Target, GTPase HflX from a Gammaproteobacteria bacterium (possibly a single domain): MLHAKYPNCIVMSAHRNDDVAMLRQAIVAFFQQDLVEAGLFLPWSAQKLRGEIFSSCVVLEERADGEGAFLRVRGPRQAVKVLAEQISQTL

Starting binder, a nanobody of 114 residues: QVQLVESGGGLVQAEGSLRLSCLVSGDISRFFFMGWYRQAPGKQREFVARILENGTTQYADSVRGRFTISKDNSKKTLYLQMGSLQPEDTAVYYCRLFSSDDYWGQGTQVTVSS

The predicted pose of the binder on its target:
Amino acid sequence: MLHAKYPNCIVMSAHRNDDVAMLRQAIVAFFQQDLVEAGLFLPWSAQKLRGEIFSSCVVLEERADGEGAFLRVRGPRQAVKVLAEQISQTL
Amino acid sequence: QVQLVESGGGLVQAEGSLRLSCLVSGDISRFFFMGWYRQAPGKQREFVARILENGTTQYADSVRGRFTISKDNSKKTLYLQMGSLQPEDTAVYYCRLFSSDDYWGQGTQVTVSS
């Protein structure tokens, strides 16, 4: 049932130390691999992309001004590149 | 503490060119953008151009195609190359660094005579 509700989740038993260690190592490797920090500008006209930014990256800092939201993110290099390109296409 | 020092303003004839410089000094760890704003007498300060940390540039419609923003990270300097200047471009031009804090320069006067 967890896969149907949360399709990207991992289901495991906390009683298996090997499973926990393997999952922890996989999670660390996946998120540490080729991570970059970058600034993104999200104009108010492009706010539909906000959810994708938060789902693809860790948002470290956010500041708004009258023209939009400025986000500092950490995430996979390719994901950050794609997001920046998508934002540019909506301008 | 960050300080912004503008230079390059002055009097120029219409259709002329100027290059503004903004030297950034102090301890900067991260920023969102650096940019130029301007304020004409009796008007609100308006956006001119910005360059994001990743190098992406953005321009106000009124200056697109005439102005070029750039930066030199090794010299910690932001530039605004202004071409095809018109009397409507007359203003005080401000350098801005937008980070966790919001920093502004004191401004440099640009006057375009007809």

The site on the target lies mostly on strands. It includes E37, A38, G39, L40 and F41, together with E61, R63, A64, D65, F70 and R72. Helical residues A84, I87 and S88 and loop residues E67 and L91 complete a surface that mixes both charges with nonpolar patches. Numbering runs sequentially along each chain, without an antibody scheme.

All structures here are computed, and every outcome is judged from those models rather than measured. Each mutant is compared with the parent, the best design up to that point. The first parent is the starting nanobody, which the model cannot place on the target with confidence.

## Mutant 1

What happens with N54D/R96K/F98M, one edit in the binder's CDR2 and two in CDR3?

Prediction: The mutant is more likely to bind, by the model, and becomes the parent. It now has a defined pose, in which binder K96 forms a salt bridge with target D65 and binder M98 rests against target R63 and D65. Binder D54 finds no consistent partner. A lysine and a flexible methionine plausibly suit this charged strand, but no edit can be credited individually.

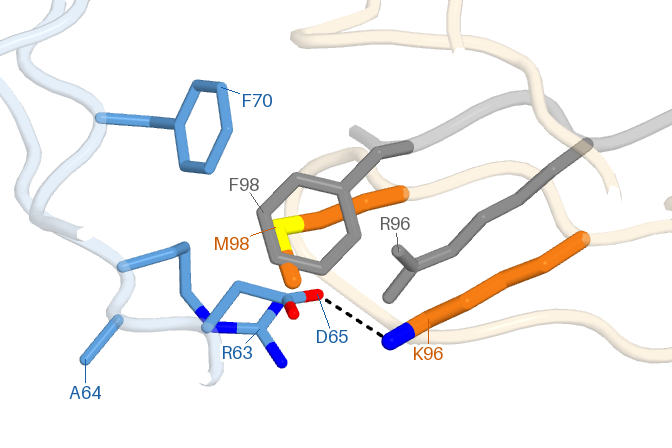
F98M and R96K beside target R63, A64, D65 and F70, with old side chains gray, new ones orange and target residues blue. The close-ups each come from a single predicted structure, whose polar contacts are dashed; the text goes by what most predictions agree on, which may be fewer bonds.

## Mutant 2

How does the binder respond to D54N/Q58E in CDR2 together with S100D in CDR3?

Prediction: The modelled interaction gets weaker, so the parent stays. In the parent, binder Q58 lies against target F41, while binder S100 hydrogen-bonds to target E61 and makes a backbone hydrogen bond to R63. Position 54 has no lasting contact to lose. The mutant cannot be placed reliably. A charge beside the F41 ring may be unwelcome, though the edits are not separated here.

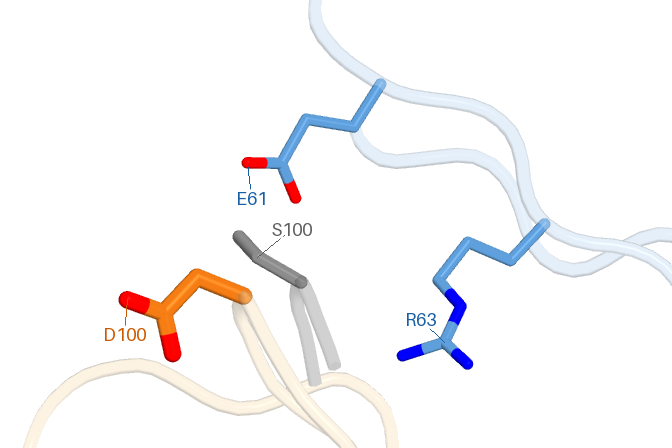
S100D with target E61 and R63.

## Mutant 3

What comes of R30M/F31Y/S100G, spanning CDR1 and CDR3?

Prediction: Predicted binding is much weaker, and the edits are dropped. The parent's R30 forms a salt bridge with target E37 and leans on target R72 despite their like charges, while its F31 makes a backbone hydrogen bond to R72. Methionine cannot keep that salt bridge, and glycine lacks the hydroxyl that binder S100 offers target E61. Either loss could help explain why no dependable pose remains.

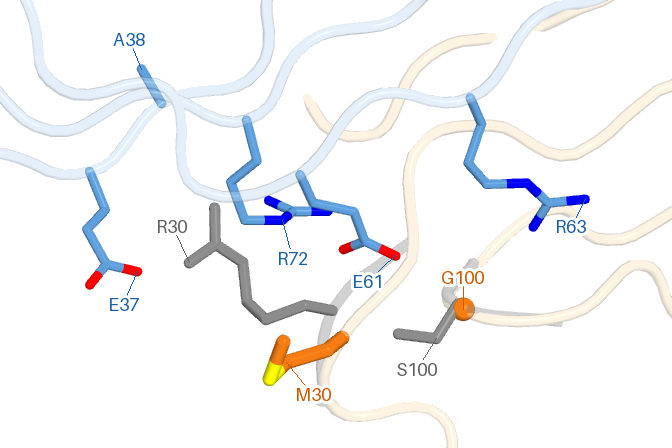
R30M and S100G, laid onto the parent's pose, with target E37, A38, E61, R63 and R72.

## Mutant 4

What is the effect of S99T/D102Y, both in CDR3?

Prediction: The pair is predicted to be severely damaging and is not kept. In the parent, both positions engage target R63, binder S99 through a backbone hydrogen bond and binder D102 through a salt bridge. Tyrosine removes the charge, and threonine adds a branch close to the backbone. The pose becomes uncertain, and either edit could be responsible.

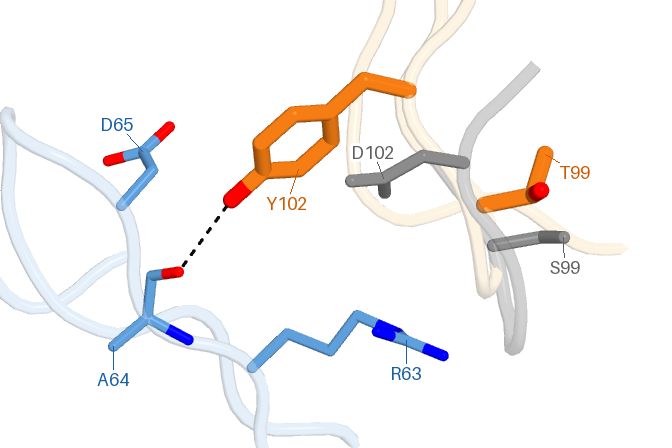
D102Y and S99T near target R63, A64 and D65.

## Mutant 5

How does D102G in CDR3 fare alone?

Prediction: By the model, this mutant is far less likely to bind, and the parent is unchanged. Glycine removes the carboxylate that pairs with target R63, and the binder no longer settles in a clear position. Since tyrosine also lacks that charge, the salt bridge seems important to this parent's pose, although glycine may loosen the loop as well.

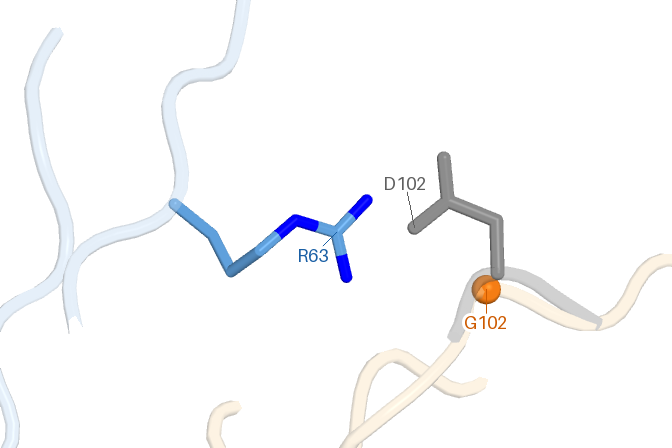
D102G, laid onto the parent's pose, with target R63.

## Mutant 6

What does Q58W do in CDR2?

Prediction: Predicted binding is weaker, and glutamine stays. The parent's Q58 sits against target F41, where another aromatic ring might seem a natural partner. With tryptophan, however, the model finds no convincing pose. The large, rigid ring may fit poorly in a space that suits a slim, neutral amide.

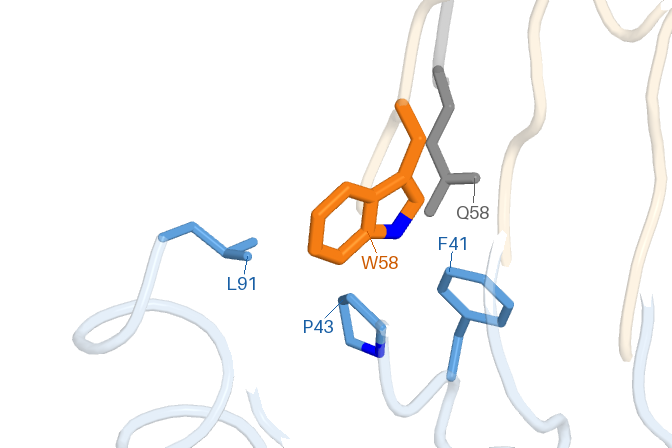
Q58W beside target F41, P43 and L91.

## Mutant 7

What follows from S100D in CDR3, this time by itself?

Prediction: The modelled interaction gets much stronger, and this mutant is the new parent. Binder D100 keeps the backbone hydrogen bond to target R63 but gives up serine's bond to target E61, and the pose shifts. Binder R30 leaves target E37 and R72 for a salt bridge with E61, which binder F32 no longer presses against. Binder F33 now meets target F41, and framework Y37 hydrogen-bonds to target E67.

Repulsion between the new aspartate and target E61 may nudge the binder into this arrangement. The same edit appears in mutant 2, so the setback there probably involves D54N, Q58E or both.

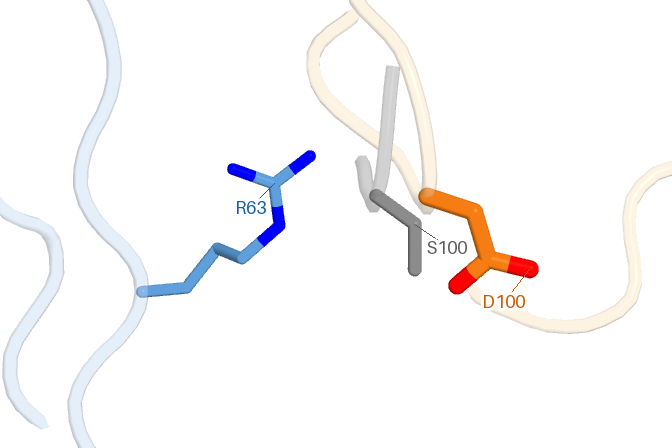
S100D with target R63, the previous binder laid onto the new pose.

## Mutant 8

Where does T56M, in CDR2, lead?

Prediction: This edit is predicted to be advantageous and is carried forward. Binder T56 only grazes target G39, whereas the longer methionine brushes A38, G39 and A84. These small target residues may leave room for a flexible nonpolar chain, though such light contacts explain the gain only in part.

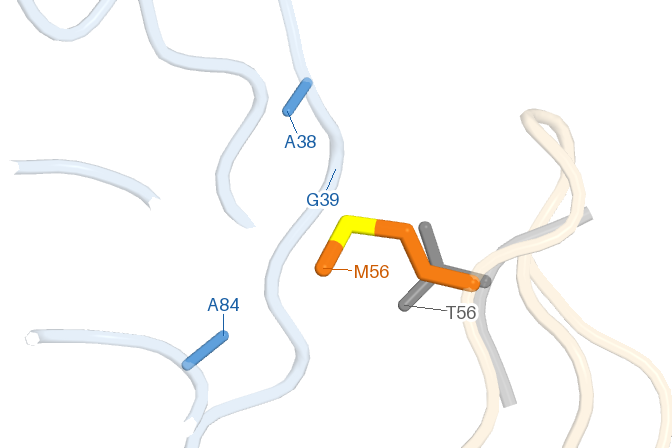
T56M near target A38, G39 and A84.

## Mutant 9

How do F33W/Q58S/D101E, one edit in each CDR, work together?

Prediction: The mutant is much less likely to bind, by the model, and is set aside. In the parent, binder F33 packs against target F41, and binder Q58 now hydrogen-bonds to the F41 backbone while resting on target L91. Binder D101 hardly reaches target R63. The mutant has no reliable placement. Tryptophan may crowd F41 and serine may be too short to replace glutamine, but the cause is unresolved.

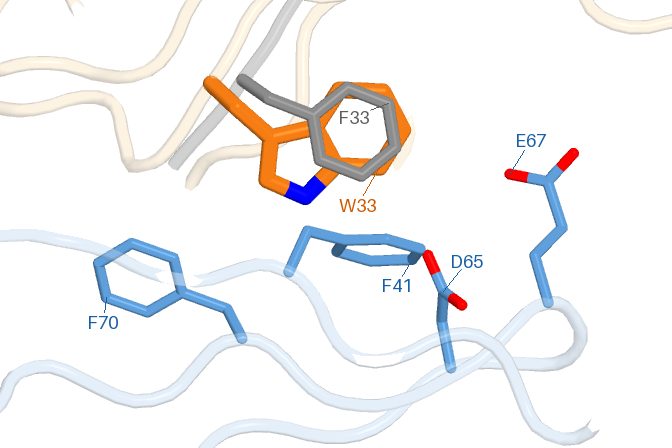
F33W with target F41, D65, E67 and F70.

## Mutant 10

What does the model make of Y59F in CDR2?

Prediction: The edit is predicted to be tolerated, with no real gain, so the parent stays. Either ring only skims target L91, which suggests that the tyrosine hydroxyl does little at this edge of the interface.

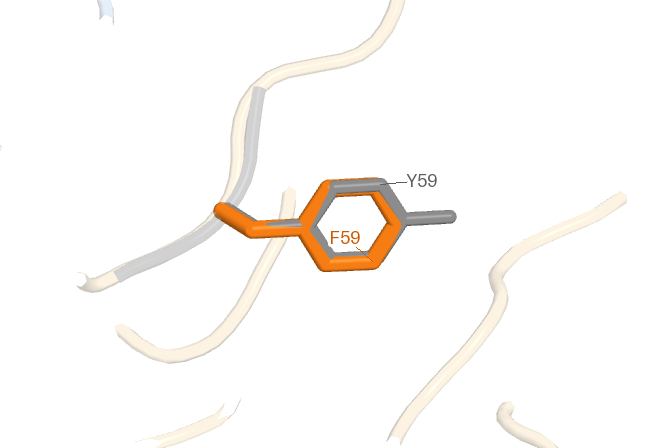
Y59F, with no target residue close enough to be drawn.

## Mutant 11

What results from F33Y in CDR1 combined with L52M in CDR2?

Prediction: Predicted binding is stronger, and both edits enter the parent. Binder Y33 keeps its ring against target F41 and adds a hydrogen bond to target D65. Binder position 52 stays on target G39 but trades L40 for F70, while binder E53 and M98 lose their packing against F70. Tyrosine seems suited to a spot with both aromatic and acidic neighbours, but the gain belongs to the pair.

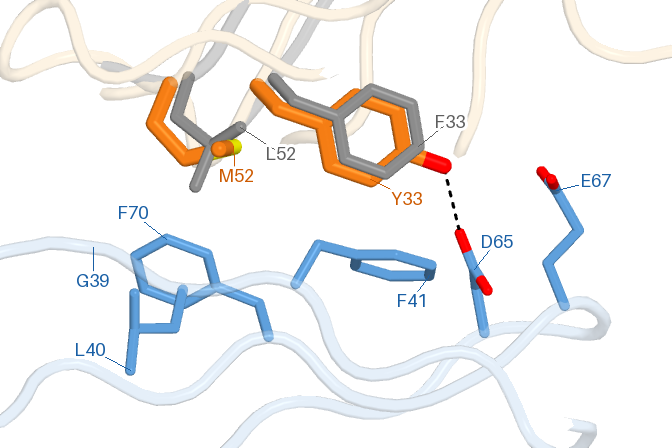
L52M and F33Y among target G39, L40, F41, D65, E67 and F70.

## Mutant 12

How does D102Q play out in CDR3?

Prediction: The modelled interaction is essentially unchanged, and the edit is not adopted. In this parent, binder D102 sits near the like-charged target D65 instead of pairing with R63. Glutamine removes that repulsion and lightly touches target D65 and G66. Binder D100 gains a salt bridge with R63, but binder M98 loses target A64 and binder S99 loses its backbone bond to R63. These changes may cancel. The charge at 102 appears less important than in the earlier pose.

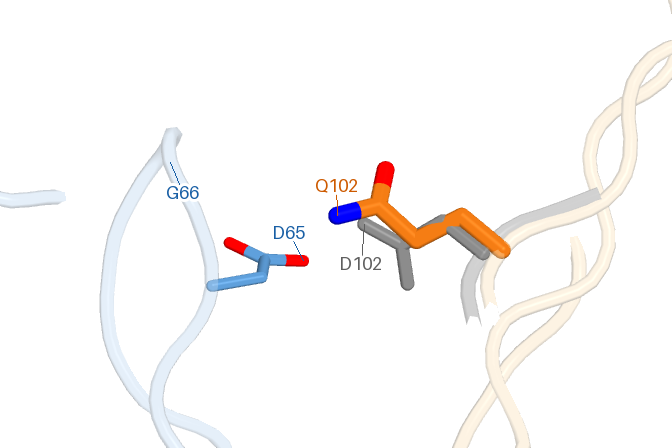
D102Q beside target D65 and G66.

## Mutant 13

What changes with R30K in CDR1?

Prediction: The mutant is about as likely to bind as the parent, by the model, so arginine remains. Lysine preserves the salt bridge with target E61 and avoids arginine's close approach to target R72. Either positive side chain appears to serve.

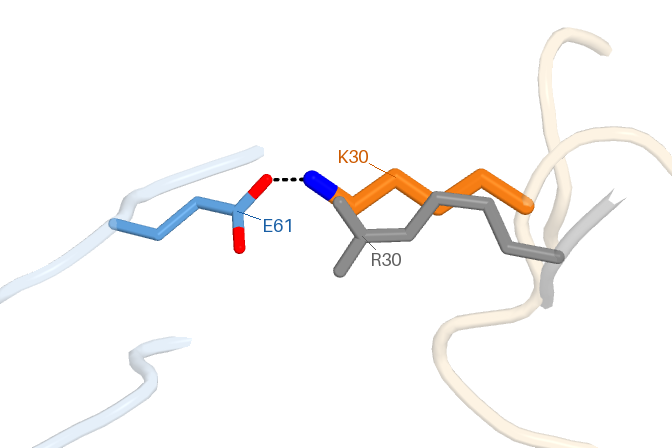
R30K with target E61.

## Mutant 14

How does F32Y in CDR1 compare?

Prediction: Predicted binding holds level, and the parent is retained. Both rings pack against target R63 and F70, and tyrosine adds a hydrogen bond to target E61. That bond brings no evident benefit, perhaps because it merely replaces bonds to water.

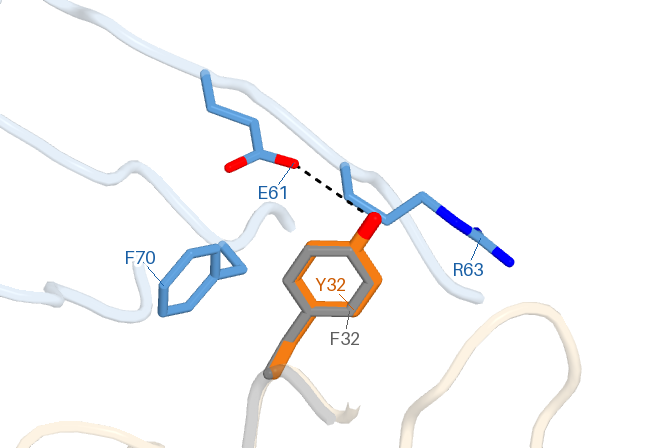
F32Y with target E61, R63 and F70.

## Mutant 15

What is the outcome of R30D/S99G/D101A, across CDR1 and CDR3?

Prediction: The modelled interaction gets far weaker, and none of the edits is kept. With its charge reversed, binder position 30 pairs with target R72 instead of E61. Binder G99 retains the backbone bond to target R63, while binder A101 loses the faint contact there. Binder F31 moves against target E61, E62 and R63, but binder F32 leaves R63 and F70, and framework F47 leaves target L91. The new salt bridge may come at the expense of aromatic packing, though no single edit can be blamed.

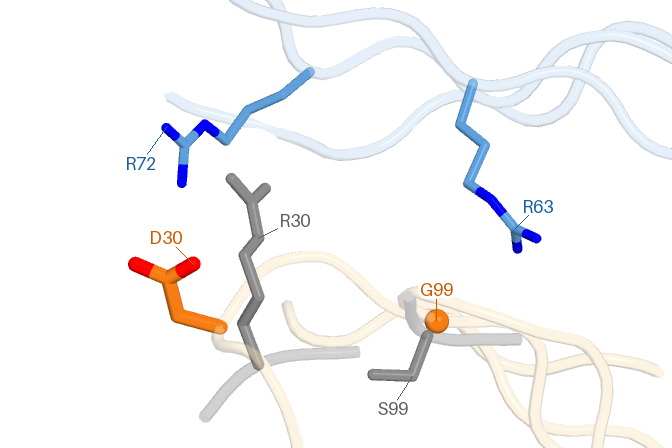
R30D and S99G with target R63 and R72, the parent laid onto the new pose.

## Mutant 16

What happens when F32A/Y33F in CDR1 accompanies D102E in CDR3?

Prediction: This set is predicted to be highly damaging, leaving the parent in place. Binder A32 still meets target F70 but no longer R63. Binder F33 packs on target F41 and F70 without the hydrogen bond to D65, which binder E102 only grazes.

Elsewhere, the binder's M52, M56 and D100 gain contacts with target F41, L40 and R63, respectively. Its R30 loses the salt bridge to target E61, and its F47 and M98 lose target L91 and A64. The missing ring and hydroxyl are plausible causes, but neither is tested alone.

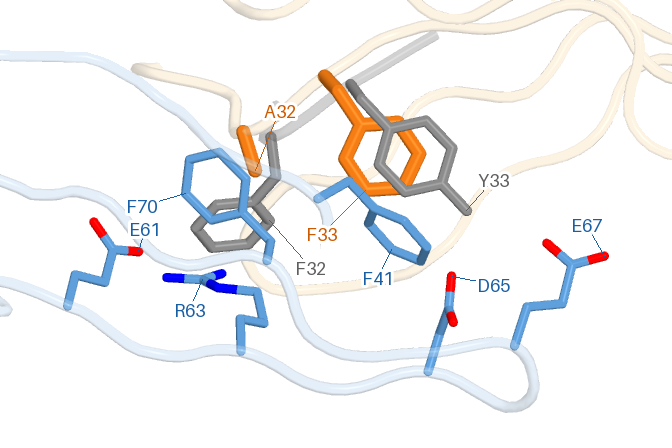
Y33F and F32A with target F41, E61, R63, D65, E67 and F70.

## Mutant 17

What does Y59F in CDR2 do in the current parent?

Prediction: It is again predicted to be tolerated without improving anything, so tyrosine stays. As in mutant 10, either side chain makes only glancing contact with target L91.

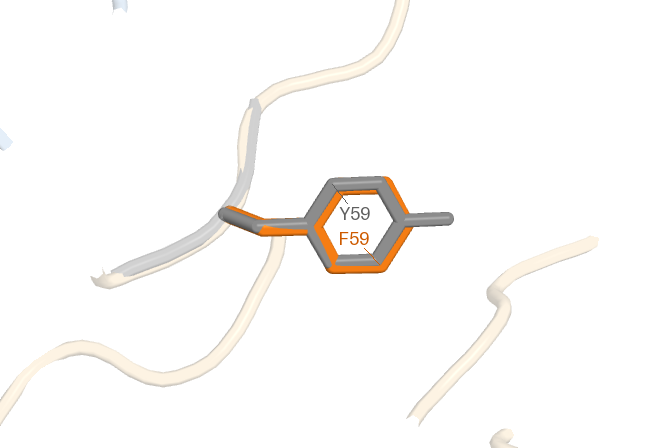
Y59F, shown without target residues because none is near enough.

## What this target wants

The best design is mutant 11, which carries F33Y/L52M/N54D/T56M/R96K/F98M/S100D. It has a confident modelled interface and is far more likely to bind than the start, by the model.

Final binder: QVQLVESGGGLVQAEGSLRLSCLVSGDISRFFYMGWYRQAPGKQREFVARIMEDGMTQYADSVRGRFTISKDNSKKTLYLQMGSLQPEDTAVYYCKLMSDDDYWGQGTQVTVSS

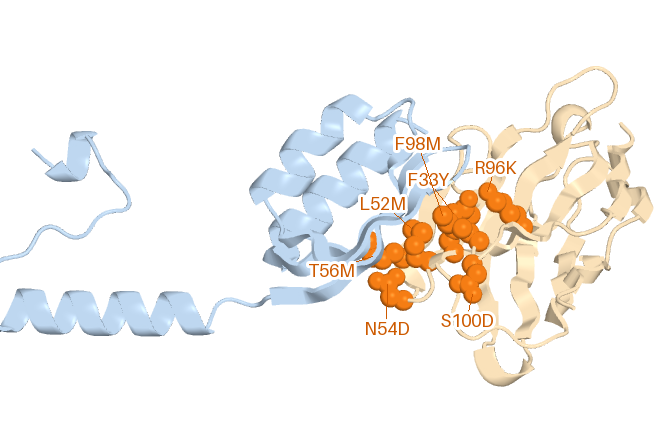
The whole final complex, with the target pale blue, the binder pale orange and side chains that differ from the start as orange spheres.

The predictions favor a CDR3 that follows the target's R63 to D65 stretch. Binder S99 and D100 make backbone hydrogen bonds to R63, M98 lies along the stretch, and K96 pairs with target D65 and E67. Aspartate at 100 gives the largest gain traced to one edit.

In CDR1, they favor a positive side chain at 30 for target E61, a ring at 32 for R63 and F70, and tyrosine at 33 for F41 and D65. In CDR2, the favored design has flexible methionines at 52 and 56 near target G39, D54 bonded to the G39 backbone, and Q58 bonded to the F41 backbone.

Several unedited binder residues complete the modelled interface. Y37 and R50 engage target E67, F47 and D61 meet target L91, and R64 hydrogen-bonds to target S88.

The models argue against tryptophan at binder position 58, and against removing an acid while it pairs with target R63, as D102 does in the earlier pose. Losing the positive charge at 30, shrinking 32 or placing tryptophan at 33 also calls for caution, though each is seen only alongside other edits. An extra hydrogen bond or salt bridge does not by itself ensure stronger predicted binding, especially when existing packing is lost.